Target, small ribosomal subunit protein uS17 from Planctomycetota: METQKIKKSKDAVVVSKSGDKSVVCQIDYKIKHPKYGKYIRRRTKLGVHDPQNQAAIGDRVEITECRPISKTKNWRLVKVLKKAVTE

Starting antibody Fv: VH: QVQLVQSGAEVKKPGASVKVSCKASGYTFTGSLIHWVRQAPGQGLEWMGYILTDDGLAKYAQNFQDRVTMTRDTSISTAYMELSRLRSDDTAVYYCARVQQDGETGAMDYWGQGTTVTVSS VL: DIVMSQSPSSLSASVGDRVTITCKSSQSITRELWNENALAWYQQKPGKSPKLLIYWASNRYSGVPDRFSGSGSGTDFTLTISSLQPEDFATYYCQQGYDDDTFGQGTKLEIK

Binder residues are labelled heavy or light and numbered sequentially along each chain; unlabelled residues are the target's. All structures and binding outcomes here are computed rather than measured.

The site is mostly strand, centred on target R76 to K82, where basic and hydrophobic side chains sit together. Heavy CDR-H2 surrounds R76 and reaches the target's N-terminal segment, while CDR-H3 hydrogen bonds to the backbone of L77, V78 and V80. Light CDR-L1 covers D11 to V13, R60, E62, L81 and K82. Each round is compared with the parent, the best design so far.

## Round 1: heavy D54G, light R31H

With heavy D54G and light R31H, predicted binding deteriorates sharply. In the parent, heavy D54 forms a salt bridge with R76, and light R31 pairs with D11 and E62. The variant has no reliable pose, but glycine and a mostly neutral histidine would probably give up both sets of charge pairs.

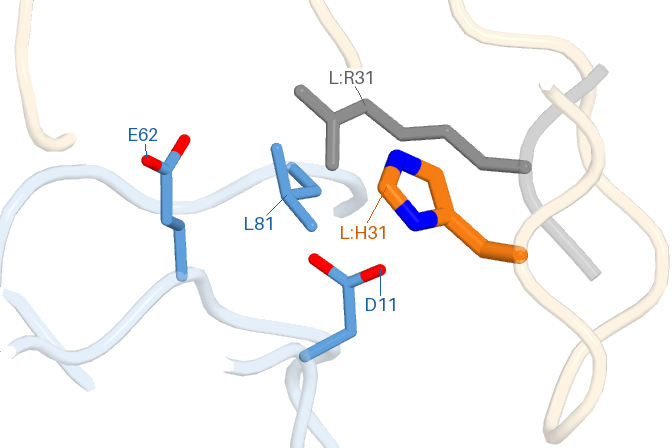
Light R31H beside target D11, E62 and L81, with the old side chain gray, the new one orange and target residues blue. These views use one predicted model apiece and draw its polar contacts as dashes; the discussion ignores those that don't recur across predictions.

## Round 2: heavy L52K, heavy K59Y

For heavy L52K with K59Y, modelled binding strength shrinks greatly. Heavy L52 rests against R76 and V78 in the parent, and heavy K59 against I6. The new contacts are uncertain, though a lysine beside R76 plausibly trades hydrophobic packing for repulsion.

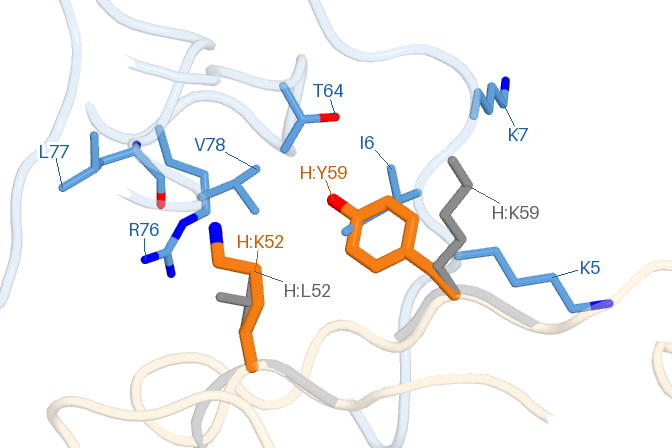
Heavy L52K and K59Y laid onto the parent's pose, near target I6, R76 and V78.

## Round 3: heavy L52Y, heavy G103F

Heavy L52Y plus G103F is predicted to be strongly destabilizing for binding, and the complex cannot be placed with confidence. Tyrosine may be too bulky against R76 and V78. Heavy G103 only grazes V80 and L81, but a phenylalanine there could distort CDR-H3.

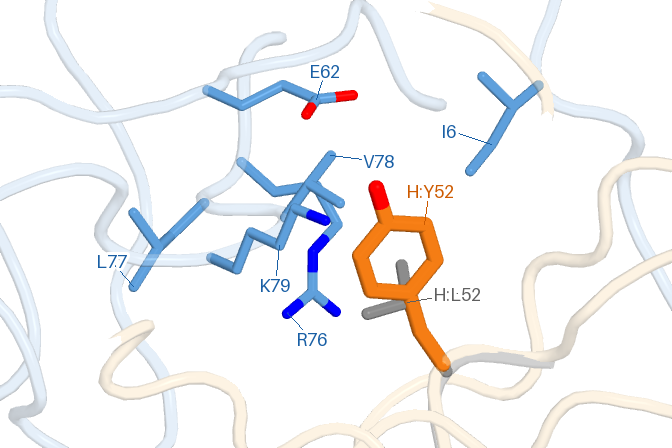
Heavy L52Y laid onto the parent's pose, near target R76 and V78.

## Round 4: heavy T30L, heavy Q101W

In silico, affinity with heavy T30L and Q101W falls far below the parent's. Leucine cannot reproduce the side-chain hydrogen bond from heavy T30 to Q52, and tryptophan lacks the amide that heavy Q101 offers the backbone of L77 and V78. With no dependable structure, those lost bonds are only a likely explanation.

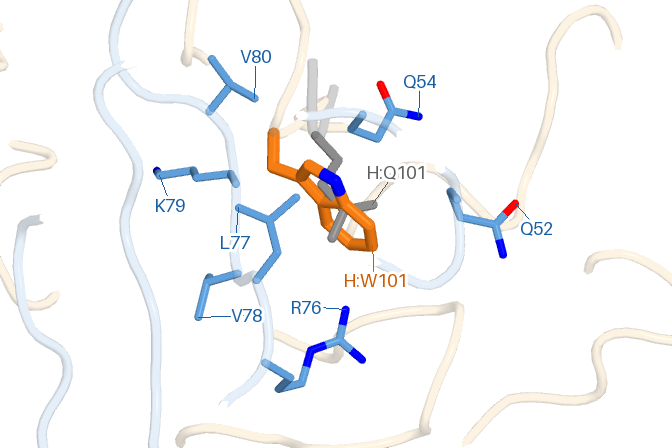
Heavy Q101W laid onto the parent's pose, along target R76 to V80.

## Round 5: heavy D54L, light W34E

Predicted binding deteriorates with heavy D54L and light W34E. The first removes an acid that pairs with R76, and the second removes a ring lying across R60, L81 and K82. Glutamate might seem suited to those two basic residues, but it would cover L81 poorly. No clear pose emerges to check this.

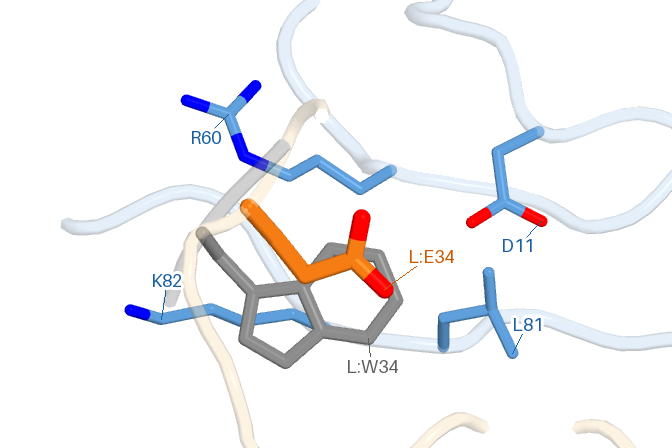
Light W34E beside target R60, L81 and K82.

## Round 6: light L33F, light W34D

For light L33F with W34D, expected binding strength shrinks. The parent's light L33 fits against D11, A12 and V13, where phenylalanine may be awkward. Aspartate at light 34 again takes hydrophobic surface away from L81. The variant's placement is unresolved, so either could be responsible.

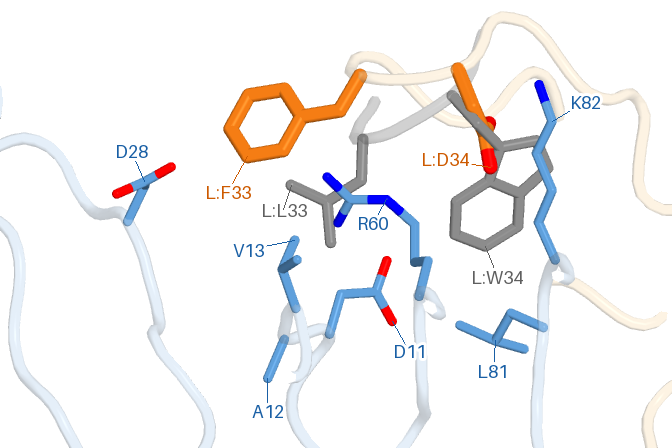
Light L33F and W34D near target D11 to V13, R60, L81 and K82.

## Round 7: heavy L52W, light W56K

The computed verdict on heavy L52W with light W56K is a large loss of binding. No trustworthy pose results, but another aromatic at heavy 52 suggests crowding against R76 and V78. Light W56, in CDR-L2, also gives up its ring contact with L81 for a positive charge near an already basic strand.

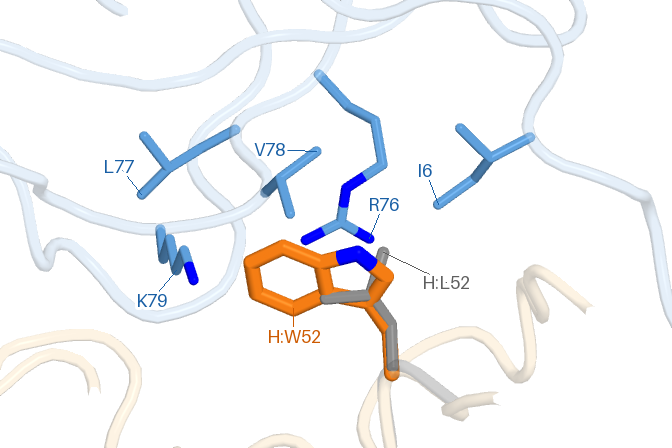
Heavy L52W laid onto the parent's pose, near target I6, R76 and V78.

## Round 8: heavy L33G, heavy D55G

With heavy L33G and D55G, modelled affinity declines steeply. Heavy D55 supplies the parent's second salt bridge to R76, while heavy L33 only brushes V78 and K79. The new arrangement is uncertain; losing the charge and loosening two loops with glycine are both plausible costs.

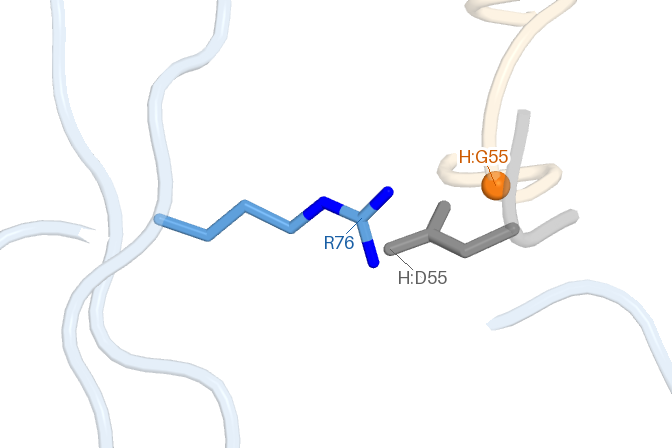
Heavy D55G beside target R76.

## Round 9: heavy L52M, light W34I

With heavy L52M and light W34I, predicted binding improves greatly. Heavy M52 keeps the contacts with R76 and V78, and light I34 keeps those with R60, L81 and K82. Flexible methionine and compact isoleucine may simply fit better, although neither is tested alone.

The contacts do not explain a gain this large: heavy D55 and Q101 actually lose some packing, and light R31 now lies near the like-charged K79. Both substitutions carry forward into the new parent.

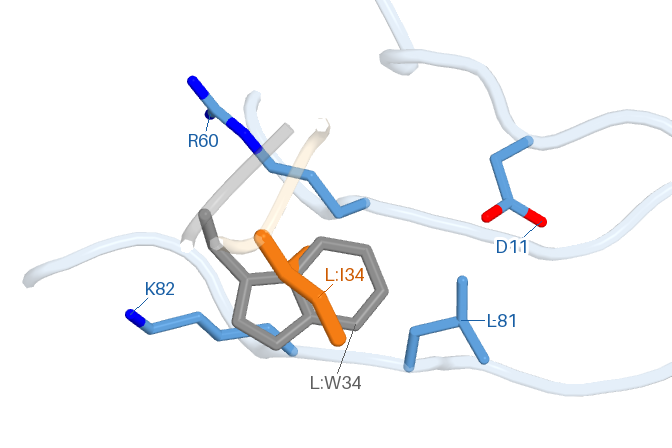
Light W34I beside target R60, L81 and K82.

## Round 10: heavy G31L, heavy L57Y

For heavy G31L with L57Y, computed binding strength stays about level, so neither is kept. Heavy L31 gains packing against Q52 and Q54. Heavy 57 trades Q4 for T64, stays on R76 and adds a hydrogen bond to the E65 backbone. Meanwhile heavy T30 loses its hydrogen bond to Q52, which may offset the additions.

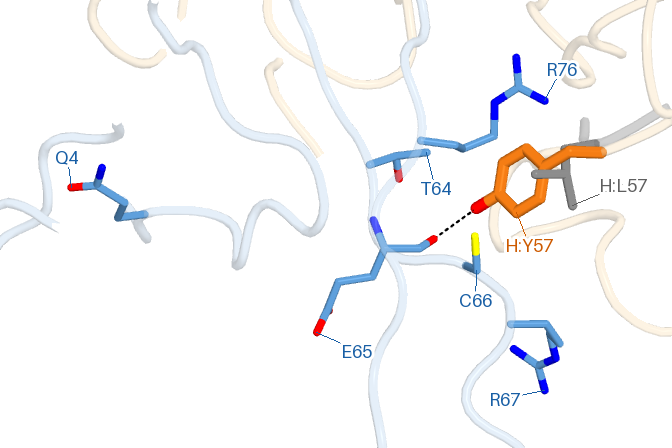
Heavy L57Y near target Q4, T64, E65 and R76.

## Round 11: heavy L57P, heavy K59W

Heavy L57P plus K59W is predicted to be roughly neutral for binding. Proline leaves Q4 and scarcely reaches R76, while tryptophan shifts heavy 59 from I6 to K7 and T64. Heavy Q101 also regains Q54. The gains and losses may cancel, and the parent stays.

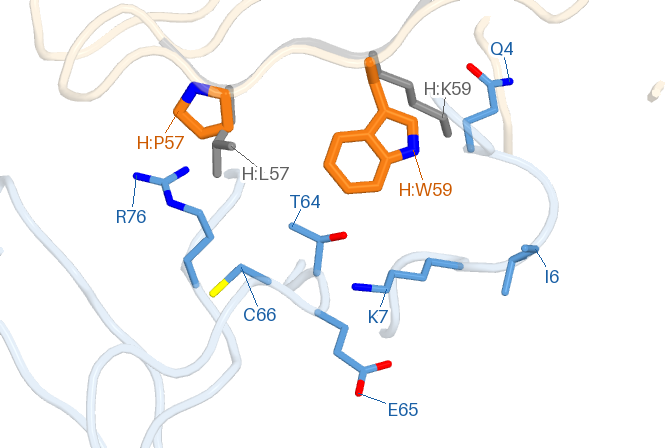
Heavy L57P and K59W near target Q4, I6, K7, T64 and R76.

## Round 12: heavy L57S, light L33N

In silico, affinity declines with heavy L57S and light L33N. Serine touches Q4 and I6 but leaves R76. Light N33 keeps D11 and makes hydrogen bonds with A12 and R60, yet loses leucine's packing against A12, V13 and R60. The new polar bonds probably fail to repay the lost nonpolar contact, since polar groups must shed water to form them.

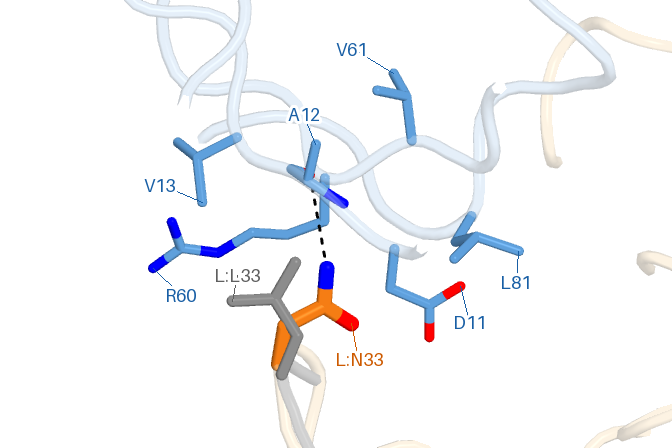
Light L33N beside target D11, A12, V13 and R60.

## Round 13: heavy Q101L, heavy D102R

With heavy Q101L and D102R, predicted binding is essentially unchanged, and the parent is retained. Where heavy D102 hardly meets the target, arginine forms a salt bridge with D59, bonds to the Q54 backbone and lies against V80 and the like-charged K83. Heavy L101 keeps the main-chain bond to V80 but loses the side-chain bond to V78, possibly cancelling a benefit from the arginine.

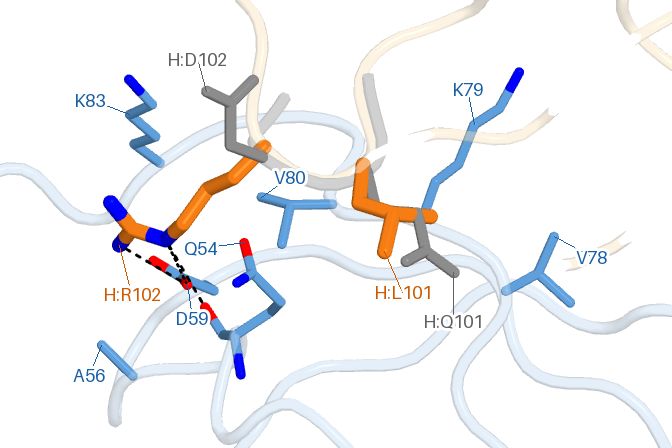
Heavy Q101L and D102R near target Q54, D59, V78, V80 and K83.

## Round 14: heavy L57F, heavy D102R

For heavy L57F with D102R, modelled binding strength grows. Heavy R102 again reaches D59 and the Q54 backbone, this time with heavy Q101 intact and gaining packing against Q54 and V78. Heavy F57 leaves Q4 to spread over T64, C66 and R76, while heavy K59 loses I6.

The contrast with round 13 could reflect the retained glutamine, the new ring or both. The two substitutions carry forward together.

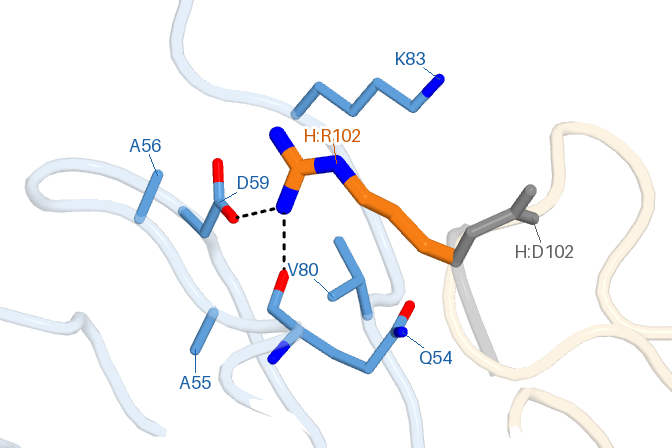
Heavy D102R beside target Q54, D59, V80 and K83.

## Round 15: heavy Q100R, light Y98L

The computed verdict on heavy Q100R with light Y98L is about neutral. Neither original residue holds a steady contact, and the replacements only skim K79 and K7, respectively. Both positions appear peripheral, and neither substitution is kept.

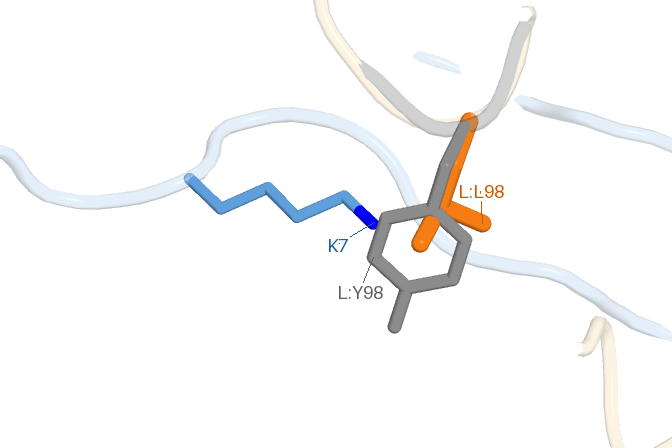
Light Y98L beside target K7.

## Round 16: heavy M52D, heavy F57L

With heavy M52D and F57L, predicted affinity drops far below the parent's. Heavy D52 gains a salt bridge to R76, but heavy D54 loses its own, so the charge pair merely moves. Methionine's packing against R76 and V78 disappears, and heavy L57 no longer reaches T64 or C66. Lost hydrophobic coverage is the likely cost.

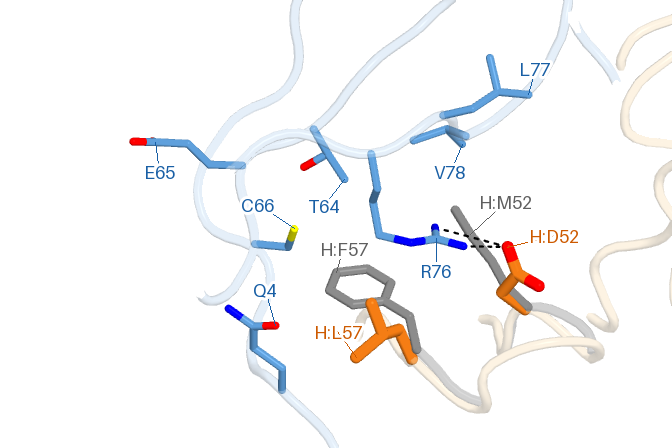
Heavy M52D and F57L near target T64, C66, R76 and V78.

## Round 17: heavy G31T, light I34T

Expected binding holds about steady with heavy G31T and light I34T, leaving the parent in place. Heavy T31 adds packing against Q52 and Q54. Light T34 keeps R60 and K82 but lets go of L81, and light R31 is no longer close to K79. The L81 contact from light 34 therefore seems either dispensable or compensated here.

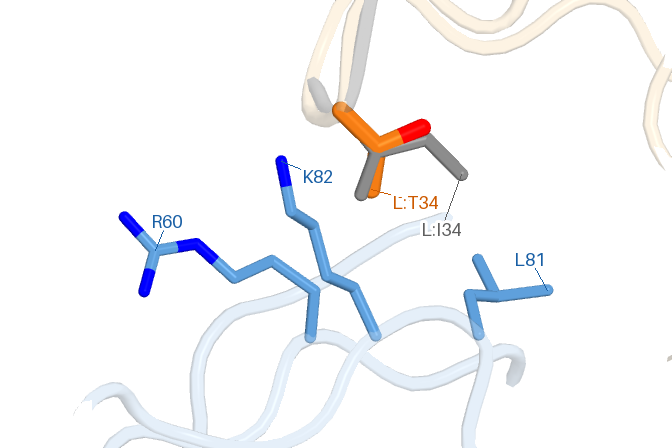
Light I34T beside target R60, L81 and K82.

## Round 18: heavy R102T, light R31Q

For heavy R102T with light R31Q, computed binding strength shrinks drastically. Both arginines pair with target acids in the parent: heavy R102 with D59, and light R31 with D11 and E62. The variant settles into no convincing pose, consistent with losing those salt bridges, though the two effects cannot be separated.

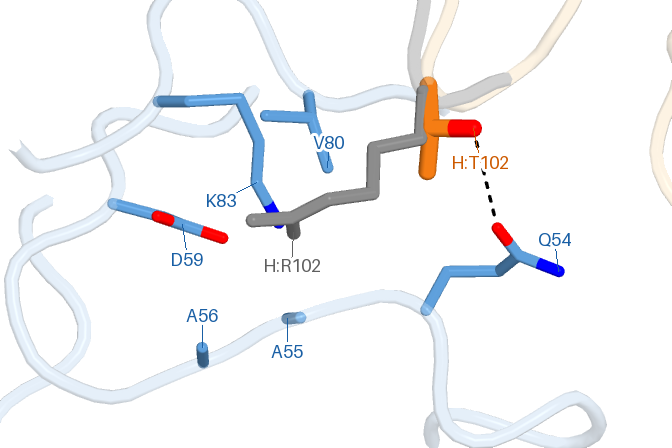
Heavy R102T beside target Q54, D59, V80 and K83.

## The resulting design

The best design overall comes from round 14 and carries heavy L52M, L57F and D102R with light W34I. It is predicted to bind far better than the start, with moderate confidence in the modelled interface.

Final sequence: VH: QVQLVQSGAEVKKPGASVKVSCKASGYTFTGSLIHWVRQAPGQGLEWMGYIMTDDGFAKYAQNFQDRVTMTRDTSISTAYMELSRLRSDDTAVYYCARVQQRGETGAMDYWGQGTTVTVSS VL: DIVMSQSPSSLSASVGDRVTITCKSSQSITRELINENALAWYQQKPGKSPKLLIYWASNRYSGVPDRFSGSGSGTDFTLTISSLQPEDFATYYCQQGYDDDTFGQGTKLEIK

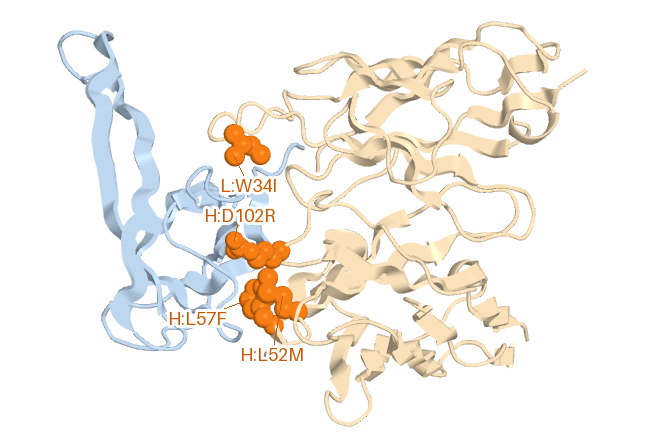
The whole final complex, with the target pale blue, the binder pale orange and side chains that differ from the start as orange spheres.

## What this target wants

The predictions favor charges matched to each patch: acids at heavy 54 and 55 for R76, arginine at light 31 for D11 and E62, and arginine at heavy 102 for D59. Between these patches, they favor glutamine at heavy 101 bonding to the backbone of V78 and V80, although leucine is tolerated there alongside heavy R102. Heavy T30 and the backbone of heavy G106 add hydrogen bonds to Q52 and K79.

For packing, they favor a flexible, nonaromatic hydrophobe at heavy 52 over R76 and V78, phenylalanine at heavy 57 over T64 and C66, and leucine at light 33 over D11 to V13. Light 34 suits a compact, uncharged residue such as isoleucine or threonine.

They disfavor rings or charges at heavy 52, tryptophan at heavy 101, acids at light 34 and removal of the salt-bridging residues. Extra contacts at heavy 31 bring no clear predicted gain. Because every substitution comes paired with another, these preferences are inferences, best supported where several rounds agree, as at heavy 52.